Side-chain changes in a minibinder against a GIY-YIG domain protein

The target was a GIY-YIG domain-containing protein from Bacteroidota, possibly one domain of a longer chain. Its site centred on a β-strand available for backbone pairing and a hydrophobic sheet face flanked by helices and loops.

Target sequence: MEYVVYILYSRRFDKTYVGCTSSIISRFHSHNTYATKGWTVRYRPWEVIHIAFFDTKPEALSKEKWFKTGAGRRHKDTLVQAFLKSN

Starting 64-residue binder: QAVELDFKEILELLKNVKSLDPKEQRRAQAIVALYYSLKALMNPKYSKEFDEAIKKAEEVFKNQ

Structure prediction before any mutation:
Amino acid sequence: MEYVVYILYSRRFDKTYVGCTSSIISRFHSHNTYATKGWTVRYRPWEVIHIAFFDTKPEALSKEKWFKTGAGRRHKDTLVQAFLKSN
Amino acid sequence: QAVELDFKEILELLKNVKSLDPKEQRRAQAIVALYYSLKALMNPKYSKEFDEAIKKAEEVFKNQ
Repeated sequence: MEYVVYILYSRRFDKTYVGCTSSIISRFHSHNTYATKGWTVRYRPWEVIHIAFFDTKPEALSKEKWFKTGAGRRHKDTLVQAFLKSN
Repeated sequence: QAVELDFKEILELLKNVKSLDPKEQRRAQAIVALYYSLKALMNPKYSKEFDEAIKKAEEVFKNQ
């Protein structure tokens, strides 16, 4: 089973979102069903600017948590700048 | 073993998924389904592509 950490970027609002999912089929159905509410709806549209795959859940959660650290935020900023430069 | 894709790599994958070898195509179809699932948060423009991507992912992964 693959675990995925992903970064969404709202160009319109200059916002990022870091998420993690463990199942592409059931999580995508569940995620899409509940995506009509909350913070992510407020800042649509979103673009997917980064995807990382991990074999284990602890690895994925560690990476997701890392994006919230100072070093991780700086890396996320570089991913955003690279996206903006090519678009 | 981690595999990471930035935006340019995601776009290249979307363009080239059909030309990958069978093993890489399975992973690529999962990425395509994930991509369109996430894009569906941008609503309704991508709901058709999301439905198609989910169907294709279900065919590849079979209730994993």

All structures and outcomes here reflect a model's prediction of the interface, and none was measured in a laboratory.

At the start, binder Val3, Leu5 and Phe7 made backbone hydrogen bonds with target Phe53, Ile51 and Ile49, while binder Glu4 engaged target His50 and Lys63. The binder's second helix laid Ile31, Leu34 and Leu38 against the sheet. Mutations always refer to the binder, and each variant was compared with the reference, the best design up to that point.

1. With p.Gln1Leu/p.Glu4Arg/p.Leu5Lys/p.Met42Thr, predicted binding was weaker, and the start remained the reference. The variant could not be placed reliably. Reversing the charge of binder Glu4, which had formed a salt bridge with target Lys63, may have hurt, but the four mutations could not be separated.

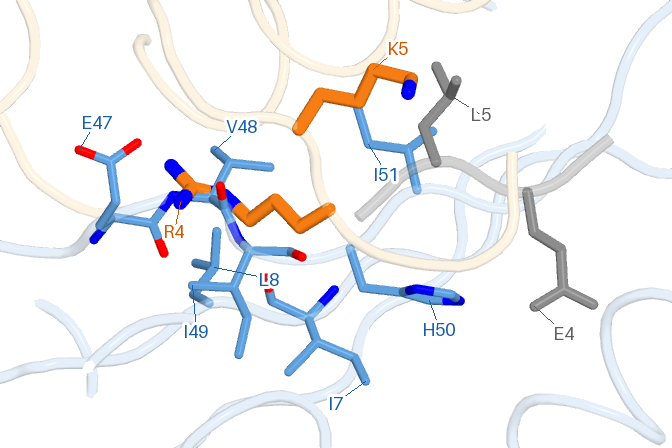
Mutations p.Glu4Arg/p.Leu5Lys laid onto the earlier pose near target Ile49, His50 and Ile51, with old side chains gray, new ones orange and target residues blue. Only one of the repeated predictions is pictured each time, with dashes for its possible hydrogen bonds; only those that persist from model to model count as bonds in the text.

2. In the third helix, p.Phe50His left predicted affinity about the same and was not kept. Phenylalanine had only grazed target Phe28, and histidine found no lasting partner.

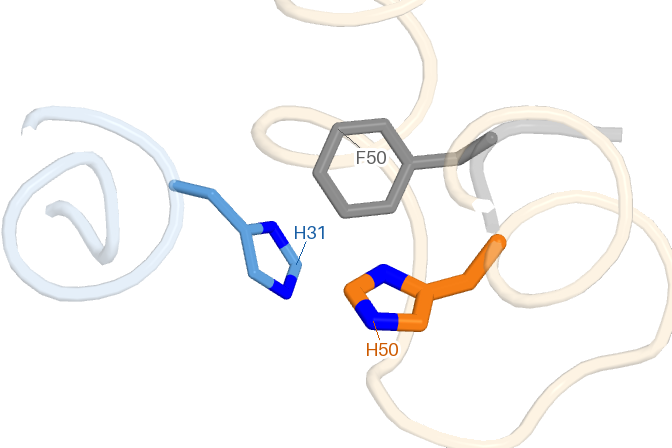
Mutation p.Phe50His near target His31, with the old binder laid onto the new pose.

3. In the second helix, p.Leu38Phe made predicted binding much stronger and gave the new reference. The ring retained leucine's contacts with target Tyr6 and Val48 and also reached Leu8, probably filling this hydrophobic patch more completely. The pose shifted, bringing binder Lys23 and Arg27 against target Glu2, with the lysine also bridging to target Asp55.

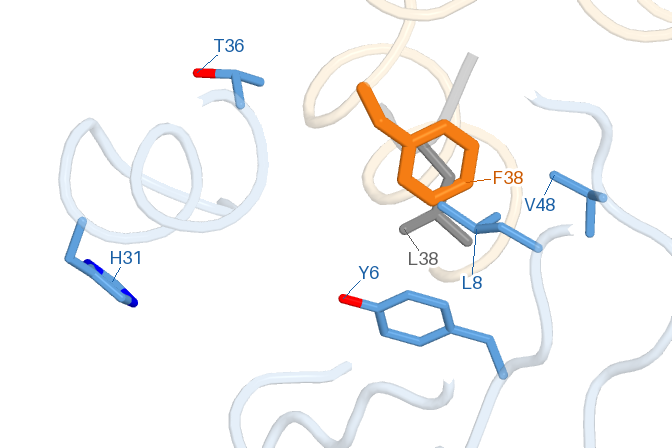
Mutation p.Leu38Phe with target Tyr6, Leu8 and Val48.

4. The strand mutation p.Val3Ile decreased predicted affinity and was dropped. Both residues made the same backbone hydrogen bond with target Phe53, so the contacts offered no explanation.

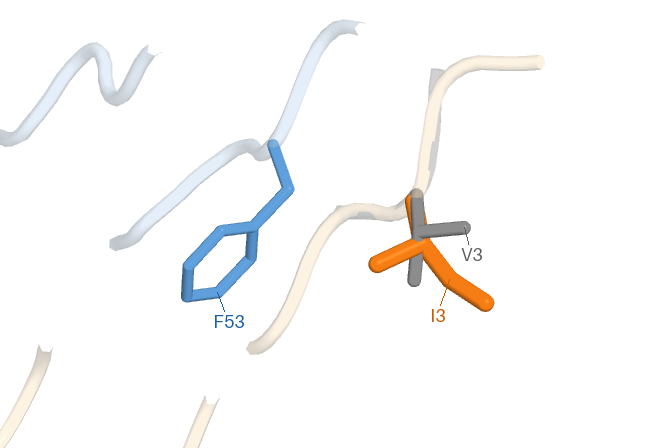
Mutation p.Val3Ile beside target Phe53.

5. With p.Ile31Arg, predicted binding was much weaker, and the reference stood. Isoleucine had rested on target Ile51 and Phe53, whereas the variant had no dependable placement. A charged group was presumably costly to bury between the second helix and these nonpolar residues.

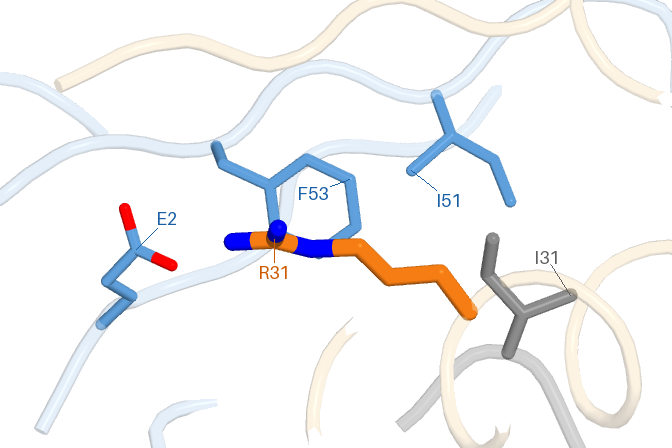
Mutation p.Ile31Arg laid onto the earlier pose, with target Glu2, Ile51 and Phe53.

6. Next door, p.Ala30Leu sharply decreased predicted affinity and was discarded. Alanine had just brushed target Phe53, while leucine met target Ile25 in a different pose. The larger side chain may not have fitted the arrangement this reference adopted.

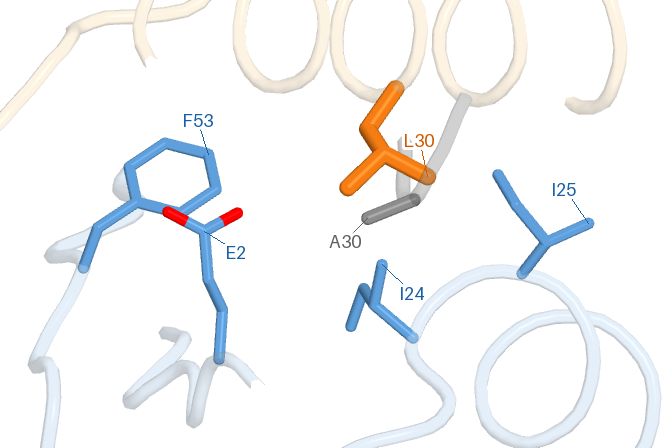
Mutation p.Ala30Leu with target Ile25 and Phe53.

7. Back in the strand, p.Leu5Ile gave much weaker predicted binding and was not retained. Isoleucine preserved the backbone bond to target Ile51 and added contact with Phe53, but binder Leu41 lost its packing against target Arg44 and Trp46. Branching at the β-carbon may have altered how the binder sat.

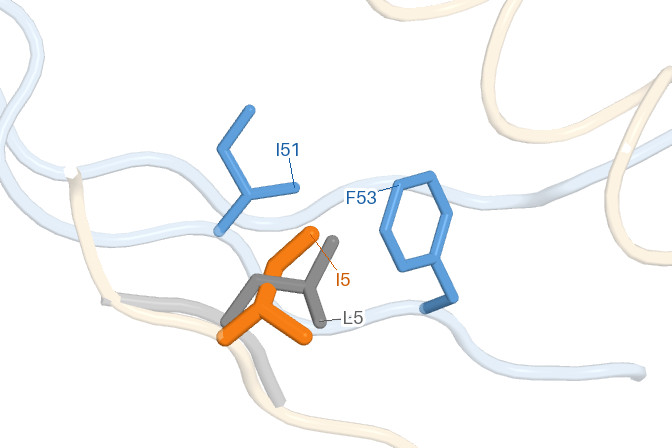
Mutation p.Leu5Ile with target Ile51 and Phe53.

8. With p.Arg26Glu, in the second helix, predicted affinity increased, and the variant became the reference. Arginine had skimmed target Ile25, and glutamate held no persistent contact. Relief of repulsion from target Arg27 was conceivable, though no direct contact accounted for the gain.

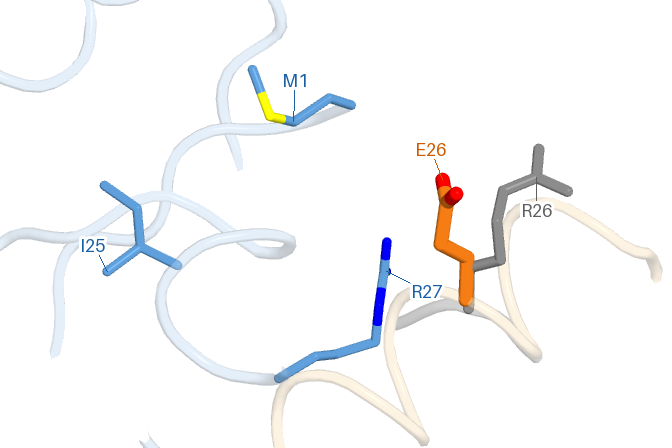
Mutation p.Arg26Glu with target Met1, Ile25 and Arg27.

9. In the first helix, p.Ile10Phe greatly decreased predicted affinity, leaving the reference in place. The ring kept contact with target Ile51 and added Val48, but binder Phe50 lost its own contact with that valine. A rigid aromatic group may have crowded the junction.

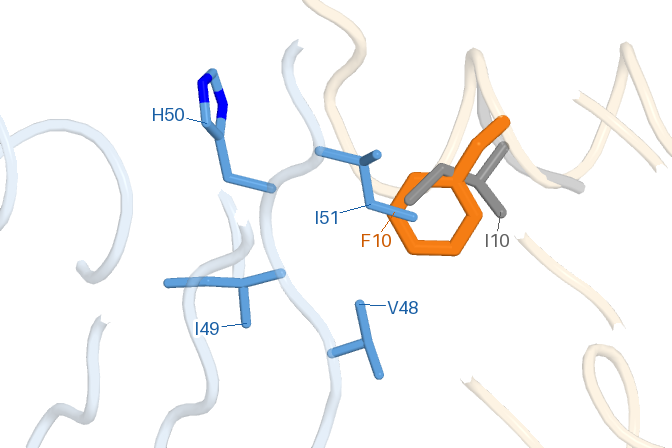
Mutation p.Ile10Phe alongside target Val48 through Ile51.

10. With p.Ile10Met/p.Leu34Ile/p.Tyr36Leu/p.Tyr46Asp, predicted binding was stronger, and all four mutations entered the reference. Flexible Met10 lay along target Val48, Ile49, His50 and Ile51, where isoleucine had reached only Ile51. Binder Leu36 replaced a scarcely engaged tyrosine, meeting target His31 and forming a backbone bond with Asn32, a residue that binder Ser37 now bonded to as well. Less promisingly, binder Ile34 kept target Tyr6 but lost Val4, and Asp46, in a binder loop, brought a like charge close to target Glu47. No single mutation could be credited.

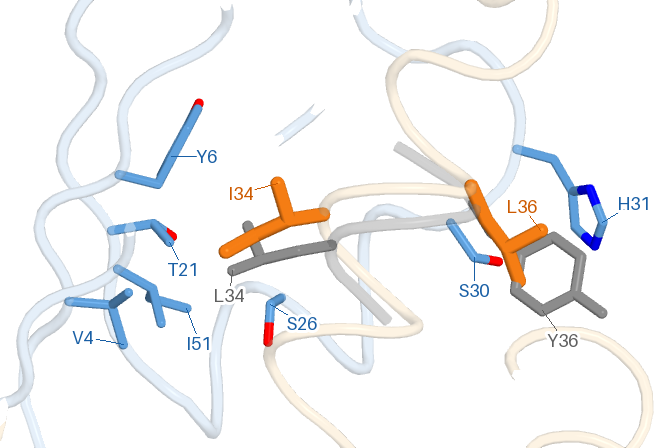
Mutations p.Leu34Ile/p.Tyr36Leu with target Val4, Tyr6 and His31.

11. After p.Glu26Asp, predicted affinity was essentially unchanged, so glutamate stayed. Both acids hydrogen-bonded to target Ser23 and sat near target Glu2. Aspartate traded packing against the serine for a salt bridge with target Arg27, without net benefit.

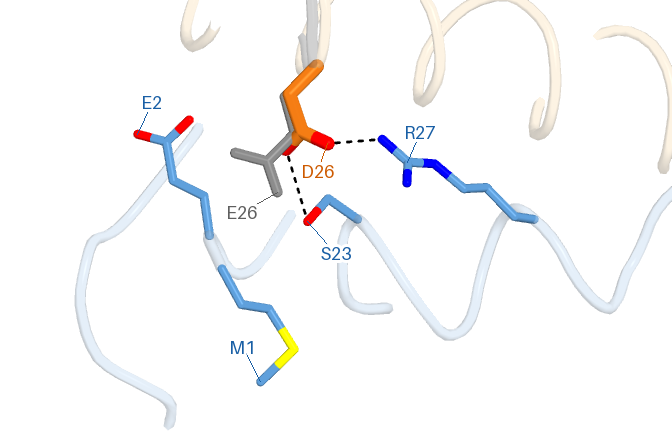
Mutation p.Glu26Asp with target Glu2, Ser23 and Arg27.

12. At the N-terminus, p.Gln1Asp made no appreciable difference to predicted binding and was not adopted. Either residue made only glancing contact around target Phe53.

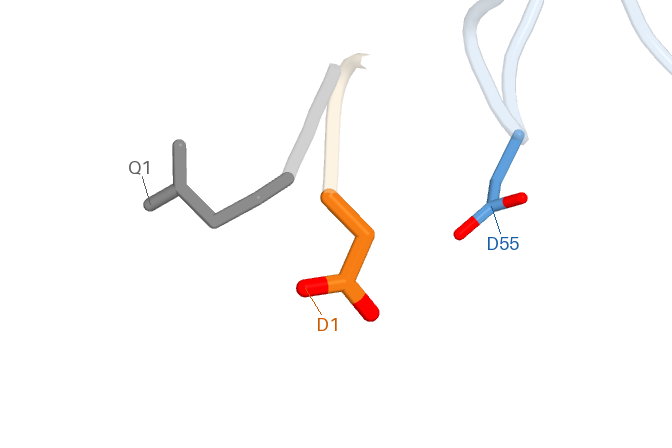
Mutation p.Gln1Asp near target Asp55.

13. With p.Leu5Val/p.Met10Gln/p.Lys23His/p.Ala30His, predicted affinity decreased steeply, and the set was rejected. Binder Val5 kept leucine's contacts, but Gln10 lost methionine's packing along the target strand, and His23 let go of target Glu2. Binder His30 spread beyond target Ser23 to Glu2, Val4 and Phe53, while hydrogen bonds to target Ile49 and His50 disappeared. Lost hydrophobic packing and added bulk were both plausible causes, neither tested alone.

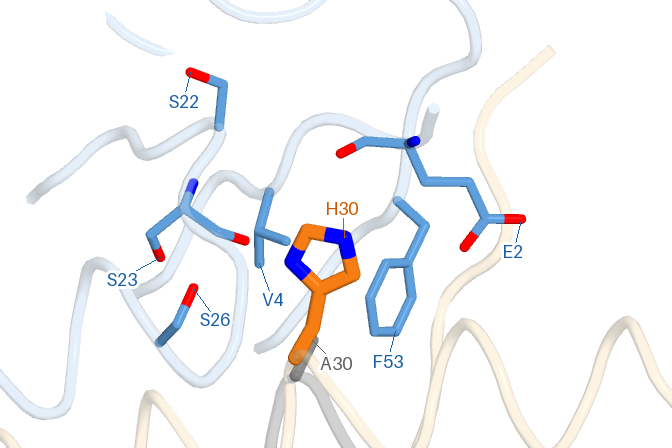
Mutation p.Ala30His with target Glu2, Val4, Ser23 and Phe53.

14. For p.Val3Leu, predicted binding was comparable, and valine remained. The backbone bond to target Phe53 persisted, leaving it unclear why leucine was tolerated when isoleucine, in an earlier reference, had not been.

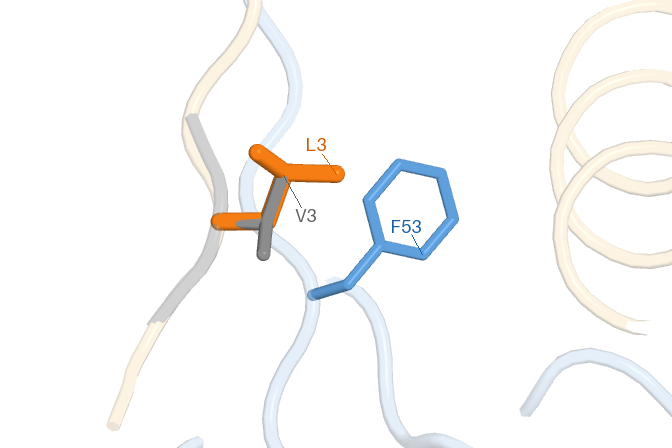
Mutation p.Val3Leu beside target Phe53.

15. On the current reference, p.Ala30Leu left predicted affinity about level and was not kept. Leucine retained alanine's contact with target Ser23 and added Phe53. The contrast with variant 6 suggested that the room available here depended on the surrounding sequence and pose.

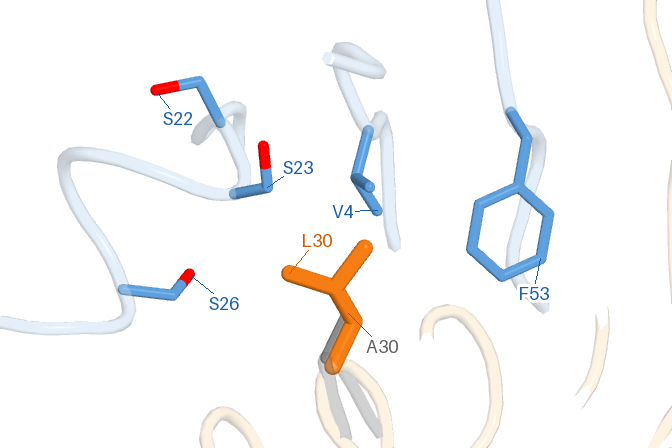
Mutation p.Ala30Leu with target Val4, Ser23 and Phe53.

16. In the first helix, p.Phe7Val produced similar predicted binding, and the reference held. Valine still touched target Phe83 and packed against Ile49, although the backbone bond to Ile49 and the contact with Asn87 were gone. A restored salt bridge between binder Lys23 and target Asp55 may have compensated.

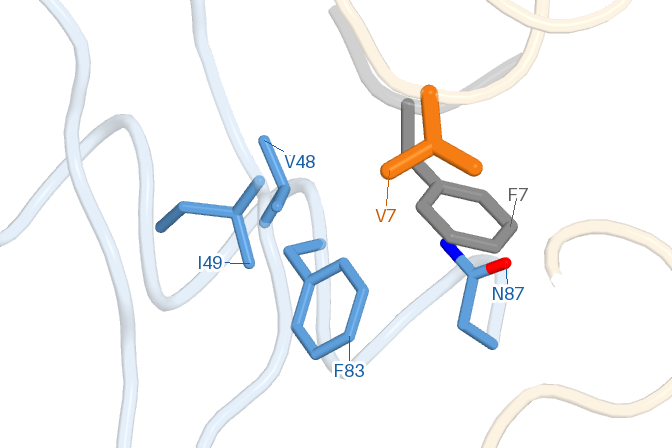
Mutation p.Phe7Val with target Ile49, Phe83 and Asn87.

17. At the same position, p.Phe7Gln left predicted affinity much as before and was set aside. Glutamine lay against target Phe83 and hydrogen-bonded to the backbone of target Val48, so an aromatic ring appeared dispensable here.

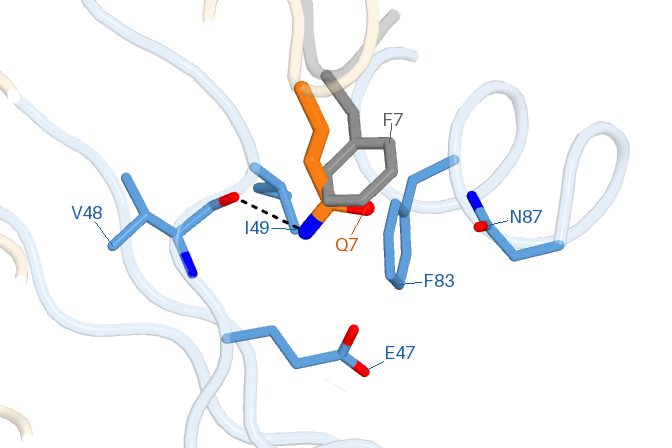
Mutation p.Phe7Gln with target Val48, Phe83 and Asn87.

18. In the third helix, p.Glu58Asp was neutral for predicted binding and was not carried forward. Glutamate had hardly reached target His31, so the shorter, unengaged aspartate gave up little.

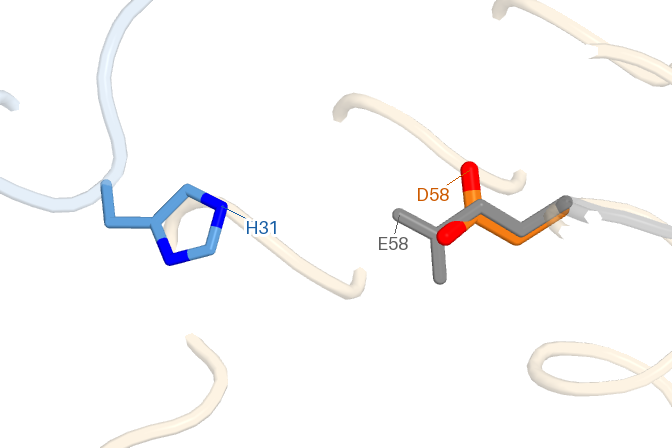
Mutation p.Glu58Asp near target His31.

19. With p.Leu5Lys alone, predicted affinity held roughly steady, and leucine stayed. Lysine lost packing against target Ile51 but kept the backbone bond to it and the contact with Phe53, presumably through its aliphatic stem. This hinted that other mutations had driven the result in variant 1, although the background differed.

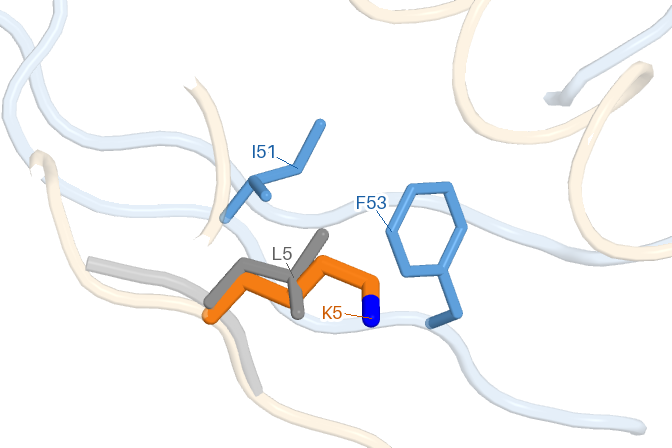
Mutation p.Leu5Lys with target Ile51 and Phe53.

The best design overall was variant 10, carrying p.Ile10Met/p.Arg26Glu/p.Leu34Ile/p.Tyr36Leu/p.Leu38Phe/p.Tyr46Asp relative to the start. Its predicted binding was much stronger than the starting design's, and its interface was modelled with confidence.

Final sequence: QAVELDFKEMLELLKNVKSLDPKEQERAQAIVAIYLSFKALMNPKDSKEFDEAIKKAEEVFKNQ

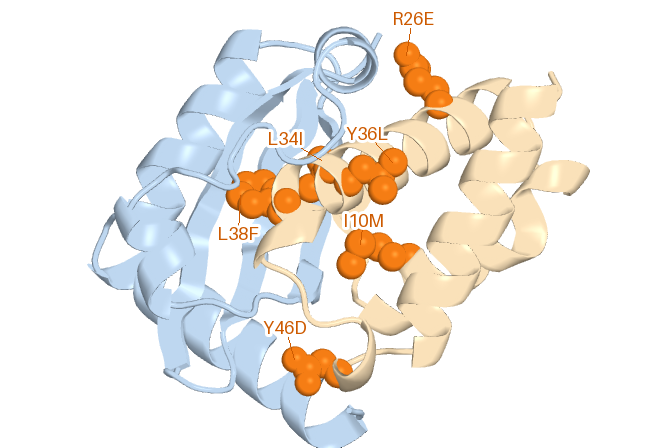
The whole final complex, with the target pale blue, the binder pale orange and side chains that differ from the start as orange spheres.

Taken together, the predictions favored a binder strand paired with target Ile51 and Phe53, and a helix covering the hydrophobic sheet face. The clearest preference was for phenylalanine at binder position 38, which finally sat among target Tyr6, Leu8, Tyr17 and Tyr34. They also favored nonpolar isoleucine at binder position 31 and an acid over arginine at 26. Binder Met10 and Leu36 were favored only as part of a group. Binder Glu4, against target His50 and Lys63, and binder Leu41, against target Arg44 and Trp46, were well engaged but never tested alone.

Binder positions 1, 7, 50 and 58 tolerated the single mutations tried. The predictions argued against arginine at 31, phenylalanine at 10, isoleucine at 3 and probably β-branching at 5. At position 30, where added bulk was at best neutral, they favored keeping a small side chain.